Changes to a nanobody directed at a Mesorhizobium carbohydrate-binding protein

The target was a carbohydrate-binding family V/XII protein from an unclassified Mesorhizobium, possibly one domain of it: MADMHAQLAWLSERCGALEACVKELQERPVAQYRGVWANEETYKRGDMTTFGGSTWHCELDSSRGVRPGDGIGWRLMVKKGRDGRDAR

The starting nanobody, numbered sequentially, was: QVQLQESGGGLVQAGGSLRLSCAASGRTSGINKMGWFRQAPGKEREFVAAINWSDGSTNYADSVKGRFTISRDNAKNTVYLQMNSLKPEDTAVYYCAANVVRRLGSFRIYWGQGTQVTVSS

Here is the predicted structure of the unmutated complex.
Amino acid sequence: MADMHAQLAWLSERCGALEACVKELQERPVAQYRGVWANEETYKRGDMTTFGGSTWHCELDSSRGVRPGDGIGWRLMVKKGRDGRDAR
Amino acid sequence: QVQLQESGGGLVQAGGSLRLSCAASGRTSGINKMGWFRQAPGKEREFVAAINWSDGSTNYADSVKGRFTISRDNAKNTVYLQMNSLKPEDTAVYYCAANVVRRLGSFRIYWGQGTQVTVSS
Repeated sequence: MADMHAQLAWLSERCGALEACVKELQERPVAQYRGVWANEETYKRGDMTTFGGSTWHCELDSSRGVRPGDGIGWRLMVKKGRDGRDAR
Repeated sequence: QVQLQESGGGLVQAGGSLRLSCAASGRTSGINKMGWFRQAPGKEREFVAAINWSDGSTNYADSVKGRFTISRDNAKNTVYLQMNSLKPEDTAVYYCAANVVRRLGSFRIYWGQGTQVTVSS
């Protein structure tokens, strides 16, 4: 009985925390294009840059000095262009 | 899903060497890159080195080029950072990071808990 009440209270608090986390994720800012990647610039999660003809999305809370494609934390969004089927 | 365990940190005199290790466990399929970041107190986290898991290519921050070497052992899902010619400026908590990419747009970065490296003058 006391165990079940404690478990219910814990689950209720856990659900509240998860709902807050979901709300925070849903309210994250729209991705912002920051131009061509520059070594001296600091990027935040959601920023996008162009580098090597491709578009990259920053997945780190803070990224400085991390080259897209070579380092950790850049997700490829748009690969540089090719004619339709020649990439086979 | 992926757990990273660093080891090898410690206290060393300037000019000395240390070798850091980071073992990945759990759902390690999809590891794209592994590497190292560092953070000194009151400073922002700084990239140190990364290795591409498929072809072994490496990249280094300018501040460590020629002194640090990143390498890997695919069979053990482990990355290493050999740190030579250490300077007091290298003092920081070193974090292992793994970039995991899976189908359906899953892109995740996993972090270890960090290992302290202290370089005394």

All structures and effects on binding reported here were predicted computationally, not measured in a laboratory.

Mutant 1 carried p.Lys33Leu/p.Ala50His/p.Ile109Ser. Binder Lys33 (CDR1) had hydrogen-bonded to the backbone of target Gly69, and all three residues had touched target Ile72, with Ile109 (CDR3) also reaching Glu59 and Leu60. Per the model, the changes probably lowered affinity greatly. No reliable pose emerged; losing a hydrogen-bond donor and a hydrophobic contact may both have mattered.

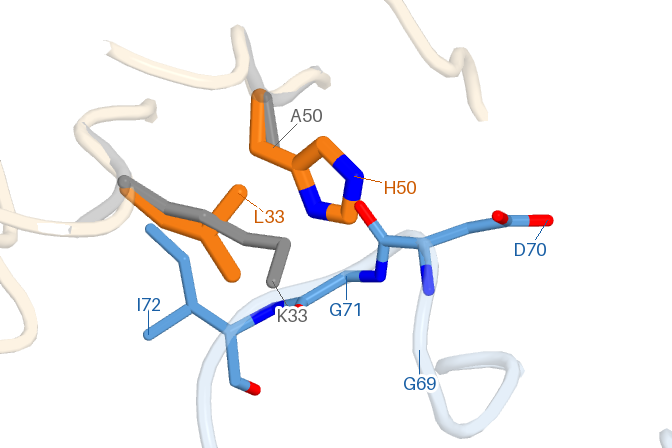
Changes p.Lys33Leu/p.Ala50His overlaid on the starting pose near target Gly69 to Ile72, with old side chains gray, new ones orange and target residues blue. Throughout, dashed lines are the polar contacts of just the one model drawn; the discussion ignores those that don't recur across predictions.

Mutant 2, p.Gly35Met/p.Ala50Asn/p.Asn99Gly, also surrounded target Ile72, which Ala50 (CDR2) had rested against and Gly35 (CDR1) and Asn99 (CDR3) had grazed. Predicted affinity turned out far lower. The complex could not be placed confidently, perhaps because methionine needed room that glycine had not.

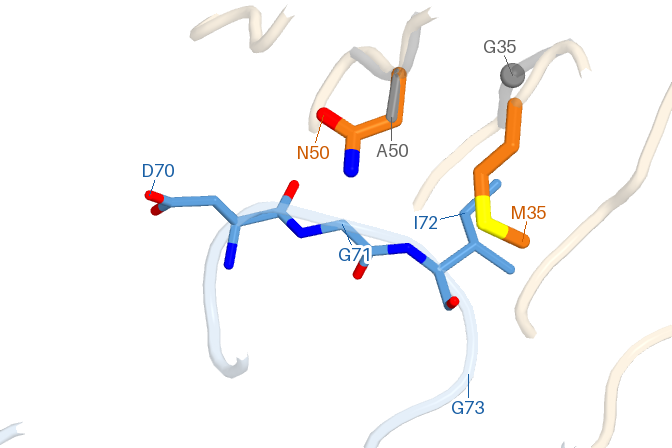
Changes p.Gly35Met/p.Ala50Asn overlaid on the starting pose near target Asp70 to Gly73.

Mutant 3, p.Gly35His/p.Asn99Met, replaced just the two residues that grazed target Ile72. It was predicted to associate far less readily than the working design, still the starting sequence. No dependable pose was found, and the two larger side chains may have crowded Ile72.

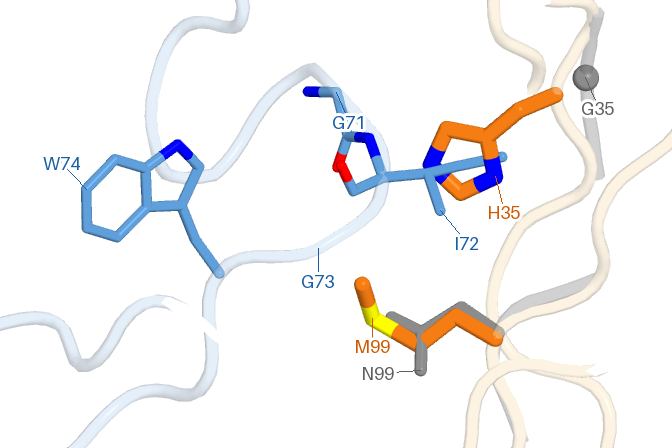
Changes p.Gly35His/p.Asn99Met overlaid on the starting pose near target Gly71 to Trp74.

Mutant 4, p.Gly35Leu/p.Asn99Val/p.Ile109Thr, altered the same pair and the isoleucine lying against target Glu59, Leu60 and Ile72. It showed much poorer predicted binding, again without a settled pose. Bulk at binder position 35 was a recurring suspect, though never tested alone.

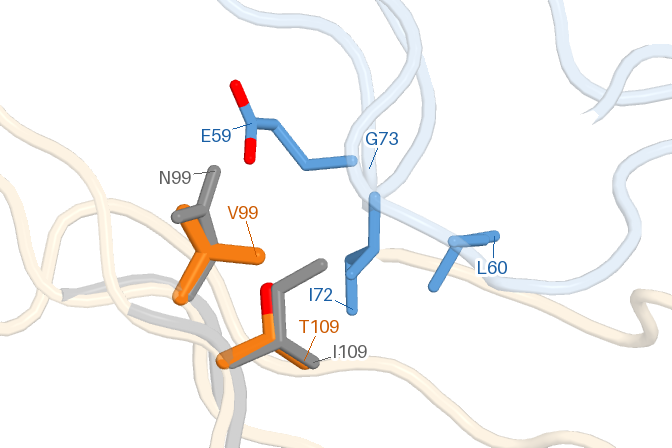
Changes p.Asn99Val/p.Ile109Thr overlaid on the starting pose near target Glu59, Leu60, Ile72 and Gly73.

Mutant 5 carried p.Asn59His/p.Asn99Asp. Binder Asn59 (CDR2) had hydrogen-bonded to the backbone of target Asp70, while Asn99 had only brushed Ile72. Versus the working design, it was probably the stronger binder in the model, and it took over that role. His59 hydrogen-bonded to target Asp70. Asp99 lay against target Ile72 and bonded to the Gly73 backbone, and binder Phe107 gained contact with Gly73. The short carboxylate plausibly anchored this loop by accepting a backbone hydrogen bond, although either change could have supplied the gain.

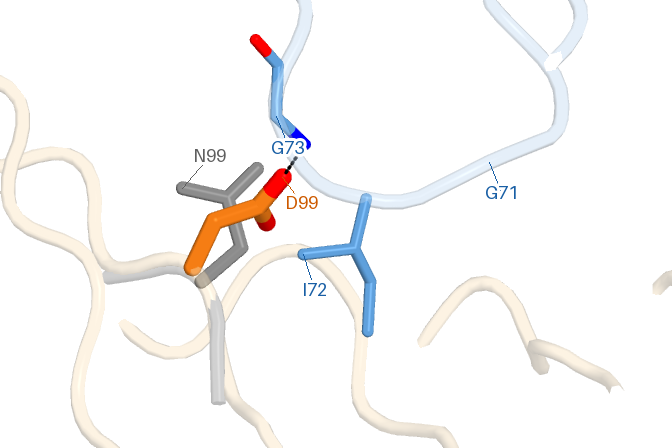
Change p.Asn99Asp beside target Gly71, Ile72 and Gly73.

Mutant 6, p.Asp99Gln/p.Phe107Glu, replaced that aspartate and the CDR3 ring covering target Glu59, Gly73, Trp74 and Arg75. Per the model, the changes probably left affinity about the same, and they were not kept. Gln99 bonded to the backbones of target Gly73 and Trp74, while Glu107 touched only Arg75. New hydrogen bonds, including one from binder Lys33 to target Gly71, may have offset the lost packing.

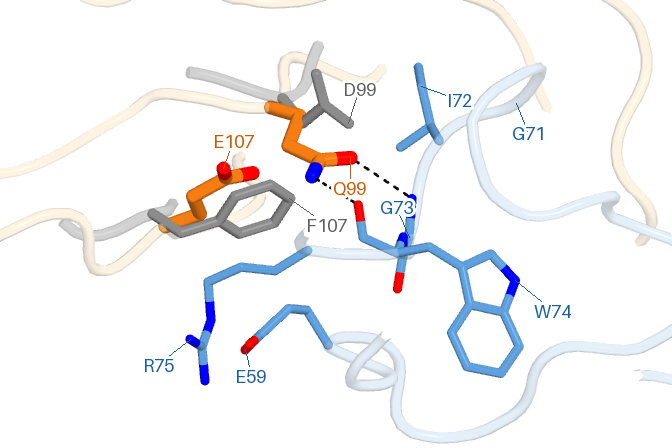
Changes p.Asp99Gln/p.Phe107Glu with target Glu59 and Gly71 to Arg75.

Mutant 7 carried p.Lys33Asn/p.Ala50Asn/p.Phe107Leu. In the working design, Lys33 lay against target Asp70 and Gly71, Ala50 against Ile72, and Phe107 across Glu59 and Gly73 to Arg75. Predicted affinity turned out higher, and this became the working design. Asn33 hydrogen-bonded to the backbone of target Gly71, Asn50 to those of Asp70 and Ile72, and Leu107 kept the ring's partners. Binder His59 also gained a bond to target Arg67. Short amides probably suited the exposed backbone of this glycine-rich loop, so Asn50 alone was unlikely to explain mutant 2.

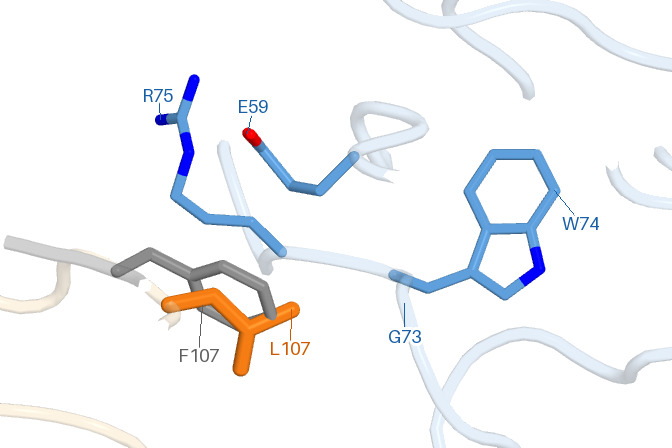
Change p.Phe107Leu against target Glu59, Gly73, Trp74 and Arg75.

Mutant 8, p.Met34Val/p.Gly35Met, changed two CDR1 residues at the fringe of target Ile72. It was predicted to associate far less readily than the working design and had no reliable pose. Crowding at position 35 again seemed likely, though valine could also have disturbed the nanobody's core.

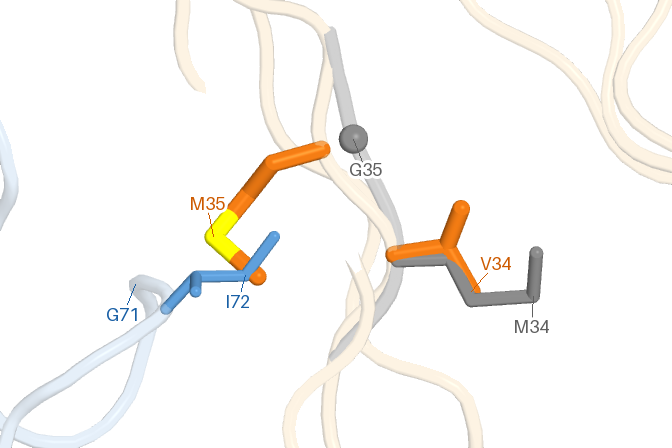
Changes p.Met34Val/p.Gly35Met overlaid on the earlier pose near target Gly71 and Ile72.

Mutant 9 carried p.Asn33Arg/p.Asn52Asp/p.Ile109Met. Asn33 had bonded to target Gly71, Asn52 (CDR2) had bonded to Gly69 and Asp70, and Ile109 had touched Glu59, Leu60 and Gly73. The variant showed much poorer predicted binding, and its placement was uncertain. Asp52 would have exchanged a hydrogen-bond donor for a negative charge beside target Asp70, one plausible cause.

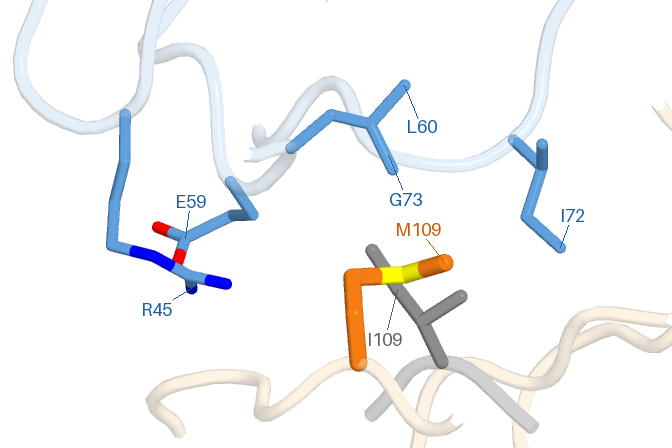
Change p.Ile109Met with target Glu59, Leu60, Ile72 and Gly73.

Mutant 10, p.Asn33Ser/p.Asp99Arg/p.Ser106Met, replaced the residues bonded to target Gly71 and Gly73, plus a CDR3 serine in slight contact with Arg75. Versus the working design, it was probably a far weaker binder, with no convincing modelled pose. Arginine's long, positive side chain was unlikely to reproduce the backbone bond of Asp99.

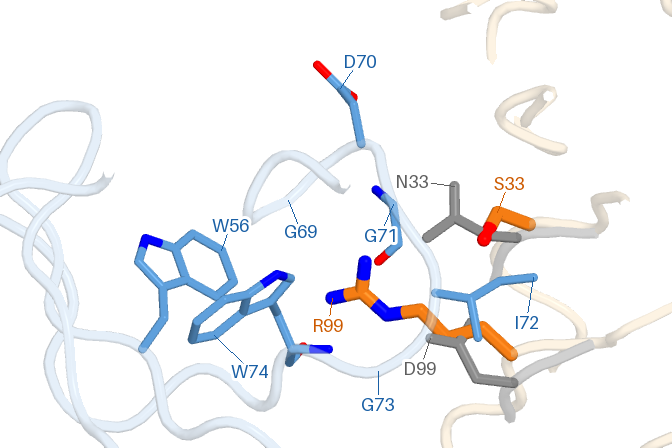
Changes p.Asn33Ser/p.Asp99Arg overlaid on the earlier pose near target Gly69 to Trp74.

Mutant 11, p.Asn33Lys/p.Ile109Trp, changed the amide bonded to target Gly71 and the isoleucine beside Glu59, Leu60 and Gly73. Per the model, this probably lowered affinity sharply, leaving no trustworthy pose. Earlier designs had accommodated lysine, which made the bulky tryptophan the likelier cause.

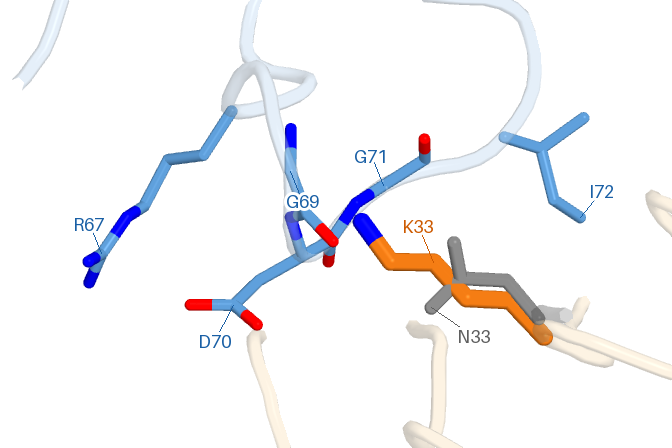
Change p.Asn33Lys overlaid on the earlier pose near target Arg67 and Gly69 to Ile72.

Mutant 12, p.Leu107Ser/p.Ile109Tyr, altered both aliphatic CDR3 residues spanning target Glu59, Leu60 and Gly73 to Arg75. Predicted affinity turned out far lower, and the pose was unresolved. Smaller and larger replacements for Ile109 had now all accompanied large losses, suggesting that its shape mattered.

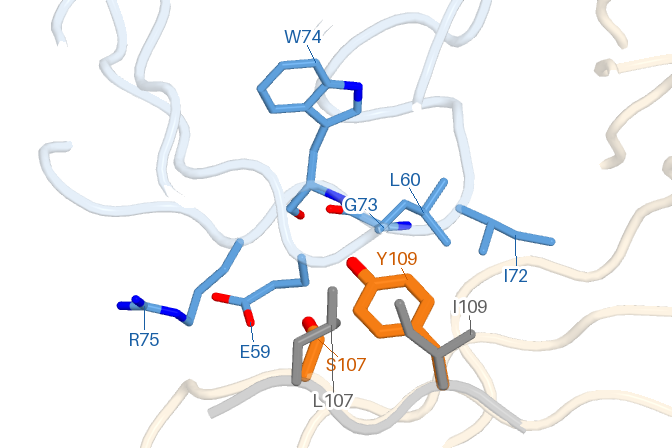
Changes p.Leu107Ser/p.Ile109Tyr overlaid on the earlier pose near target Glu59, Leu60 and Ile72 to Arg75.

Mutant 13 carried p.Asp55Ser/p.Leu104Ser. Binder Asp55 (CDR2) had sat near the equally negative target Asp70, whereas Leu104 (CDR3) had no consistent target contact. The variant was predicted to associate more readily and became the working design. Ser55 only brushed target Asp70, and Ser104 made no lasting contact. Relief of charge repulsion was the simplest explanation, though the changes were not separated.

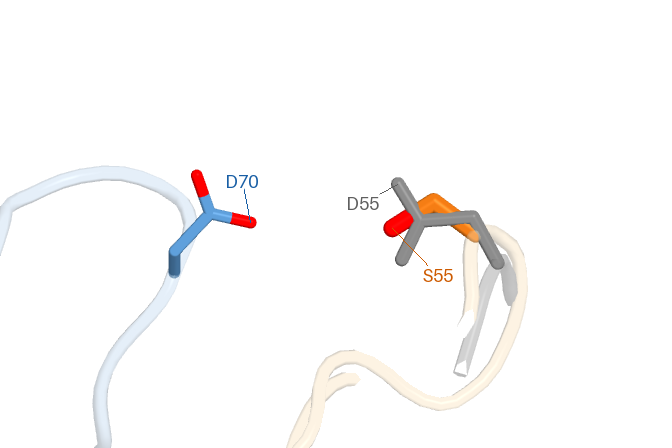
Change p.Asp55Ser near target Asp70.

Mutant 14, p.Gly35Leu/p.Asp99Tyr/p.Leu107Tyr, replaced the glycine near target Ile72, the aspartate bonded to Gly73 and the leucine over Glu59 and Gly73 to Arg75. It showed much poorer predicted binding and no credible pose. Phenylalanine had fitted at 107, so added bulk at 35 and 99 was the more plausible cause.

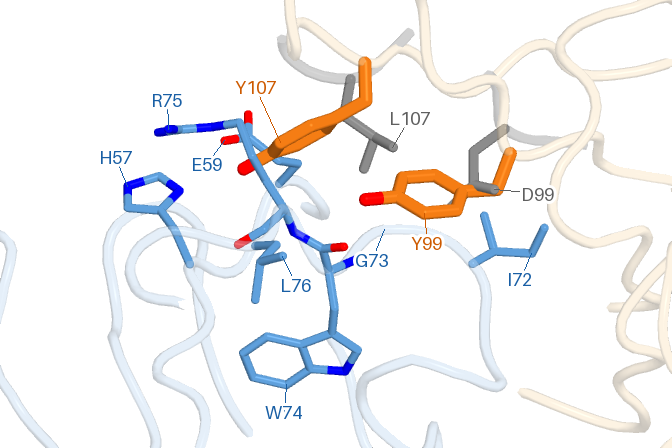
Changes p.Asp99Tyr/p.Leu107Tyr overlaid on the earlier pose near target Glu59 and Ile72 to Arg75.

Mutant 15, p.Asn50Ala/p.His59Asn, restored two starting residues. Asn50 had bonded to the backbone of target Asp70, and His59 had bonded to Arg67 and touched Asp70. Versus the working design, it was probably the weaker binder in the model. Ala50 only skimmed the loop, Asn59 merely touched target Arg67, and binder Asn52 lost its bond to Asp70. New bonds from binder Ser57 to target Asp70 and from the binder's Thr58 backbone to target Arg67 apparently did not compensate.

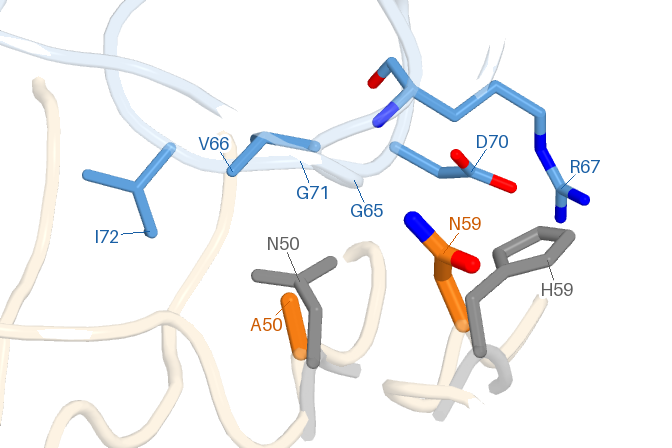
Changes p.Asn50Ala/p.His59Asn with target Gly65 to Arg67 and Asp70 to Ile72.

Mutant 16, p.Gly35Ala/p.Asp55Ser's successor p.Ser55Thr/p.Asp99Glu, added one carbon each to the residues grazing target Ile72, grazing Asp70 and bonded to Gly73. Per the model, this probably lowered affinity, and it was not kept. Ala35 met target Ile72, Glu99 retained the Gly73 bond, and Thr55 lost contact. Binder Asn33 lost contacts with target Gly69 and Asp70, and Phe37 with Val66, while Asn50 and Ser57 gained bonds. The extra bulk may have shifted the loop, but the contacts did not single out a cause.

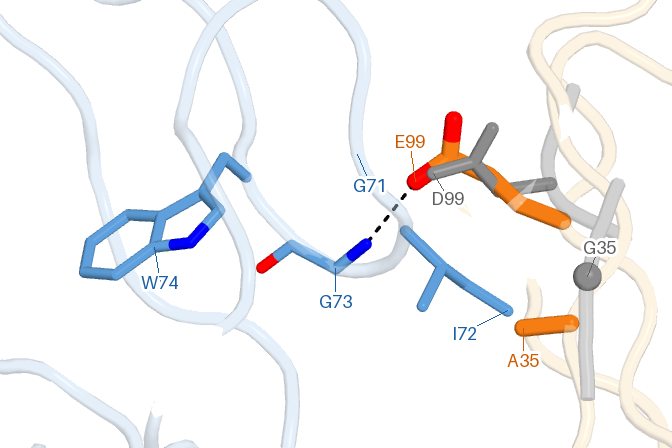
Changes p.Gly35Ala/p.Asp99Glu beside target Gly71 to Trp74.

The best design was mutant 13, which combined p.Lys33Asn/p.Ala50Asn/p.Asp55Ser/p.Asn59His/p.Asn99Asp/p.Leu104Ser/p.Phe107Leu. It had a confidently modelled interface and was predicted to bind far better than the start.

Its sequence was: QVQLQESGGGLVQAGGSLRLSCAASGRTSGINNMGWFRQAPGKEREFVANINWSSGSTHYADSVKGRFTISRDNAKNTVYLQMNSLKPEDTAVYYCAADVVRRSGSLRIYWGQGTQVTVSS

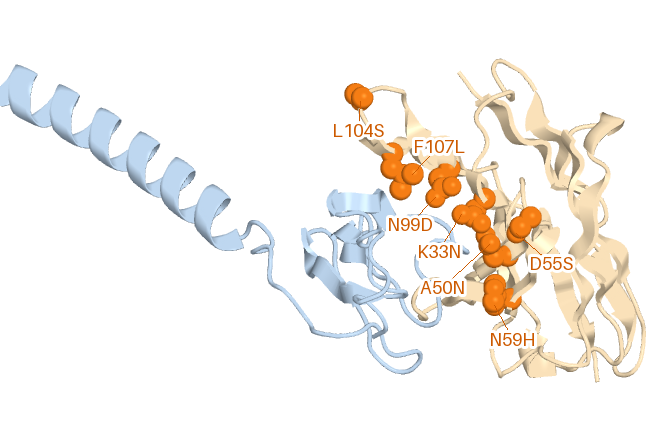
The final complex, with the target pale blue, the binder pale orange and side chains differing from the start as orange spheres.

Overall, the predictions favored compact polar side chains along the target loop from Arg67 to Gly73: binder Asn33, Asn50 and Asn52 for Gly69 to Gly71, His59 for Arg67 and Asp70, and Asp99 for the Gly73 backbone. Hydrophobic support came from binder Phe37, Phe47 and Trp111 around target Leu60, Val66 and Ile72, from Ile109 beside Leu60, and from Leu107 over Trp74 and Arg75. The predictions favored keeping Gly35 and Ile109, and avoiding bulk at binder positions 35 and 99 and negative charge at 52 and 55, near target Asp70. Because every mutant combined several changes, each single-position preference remained an inference.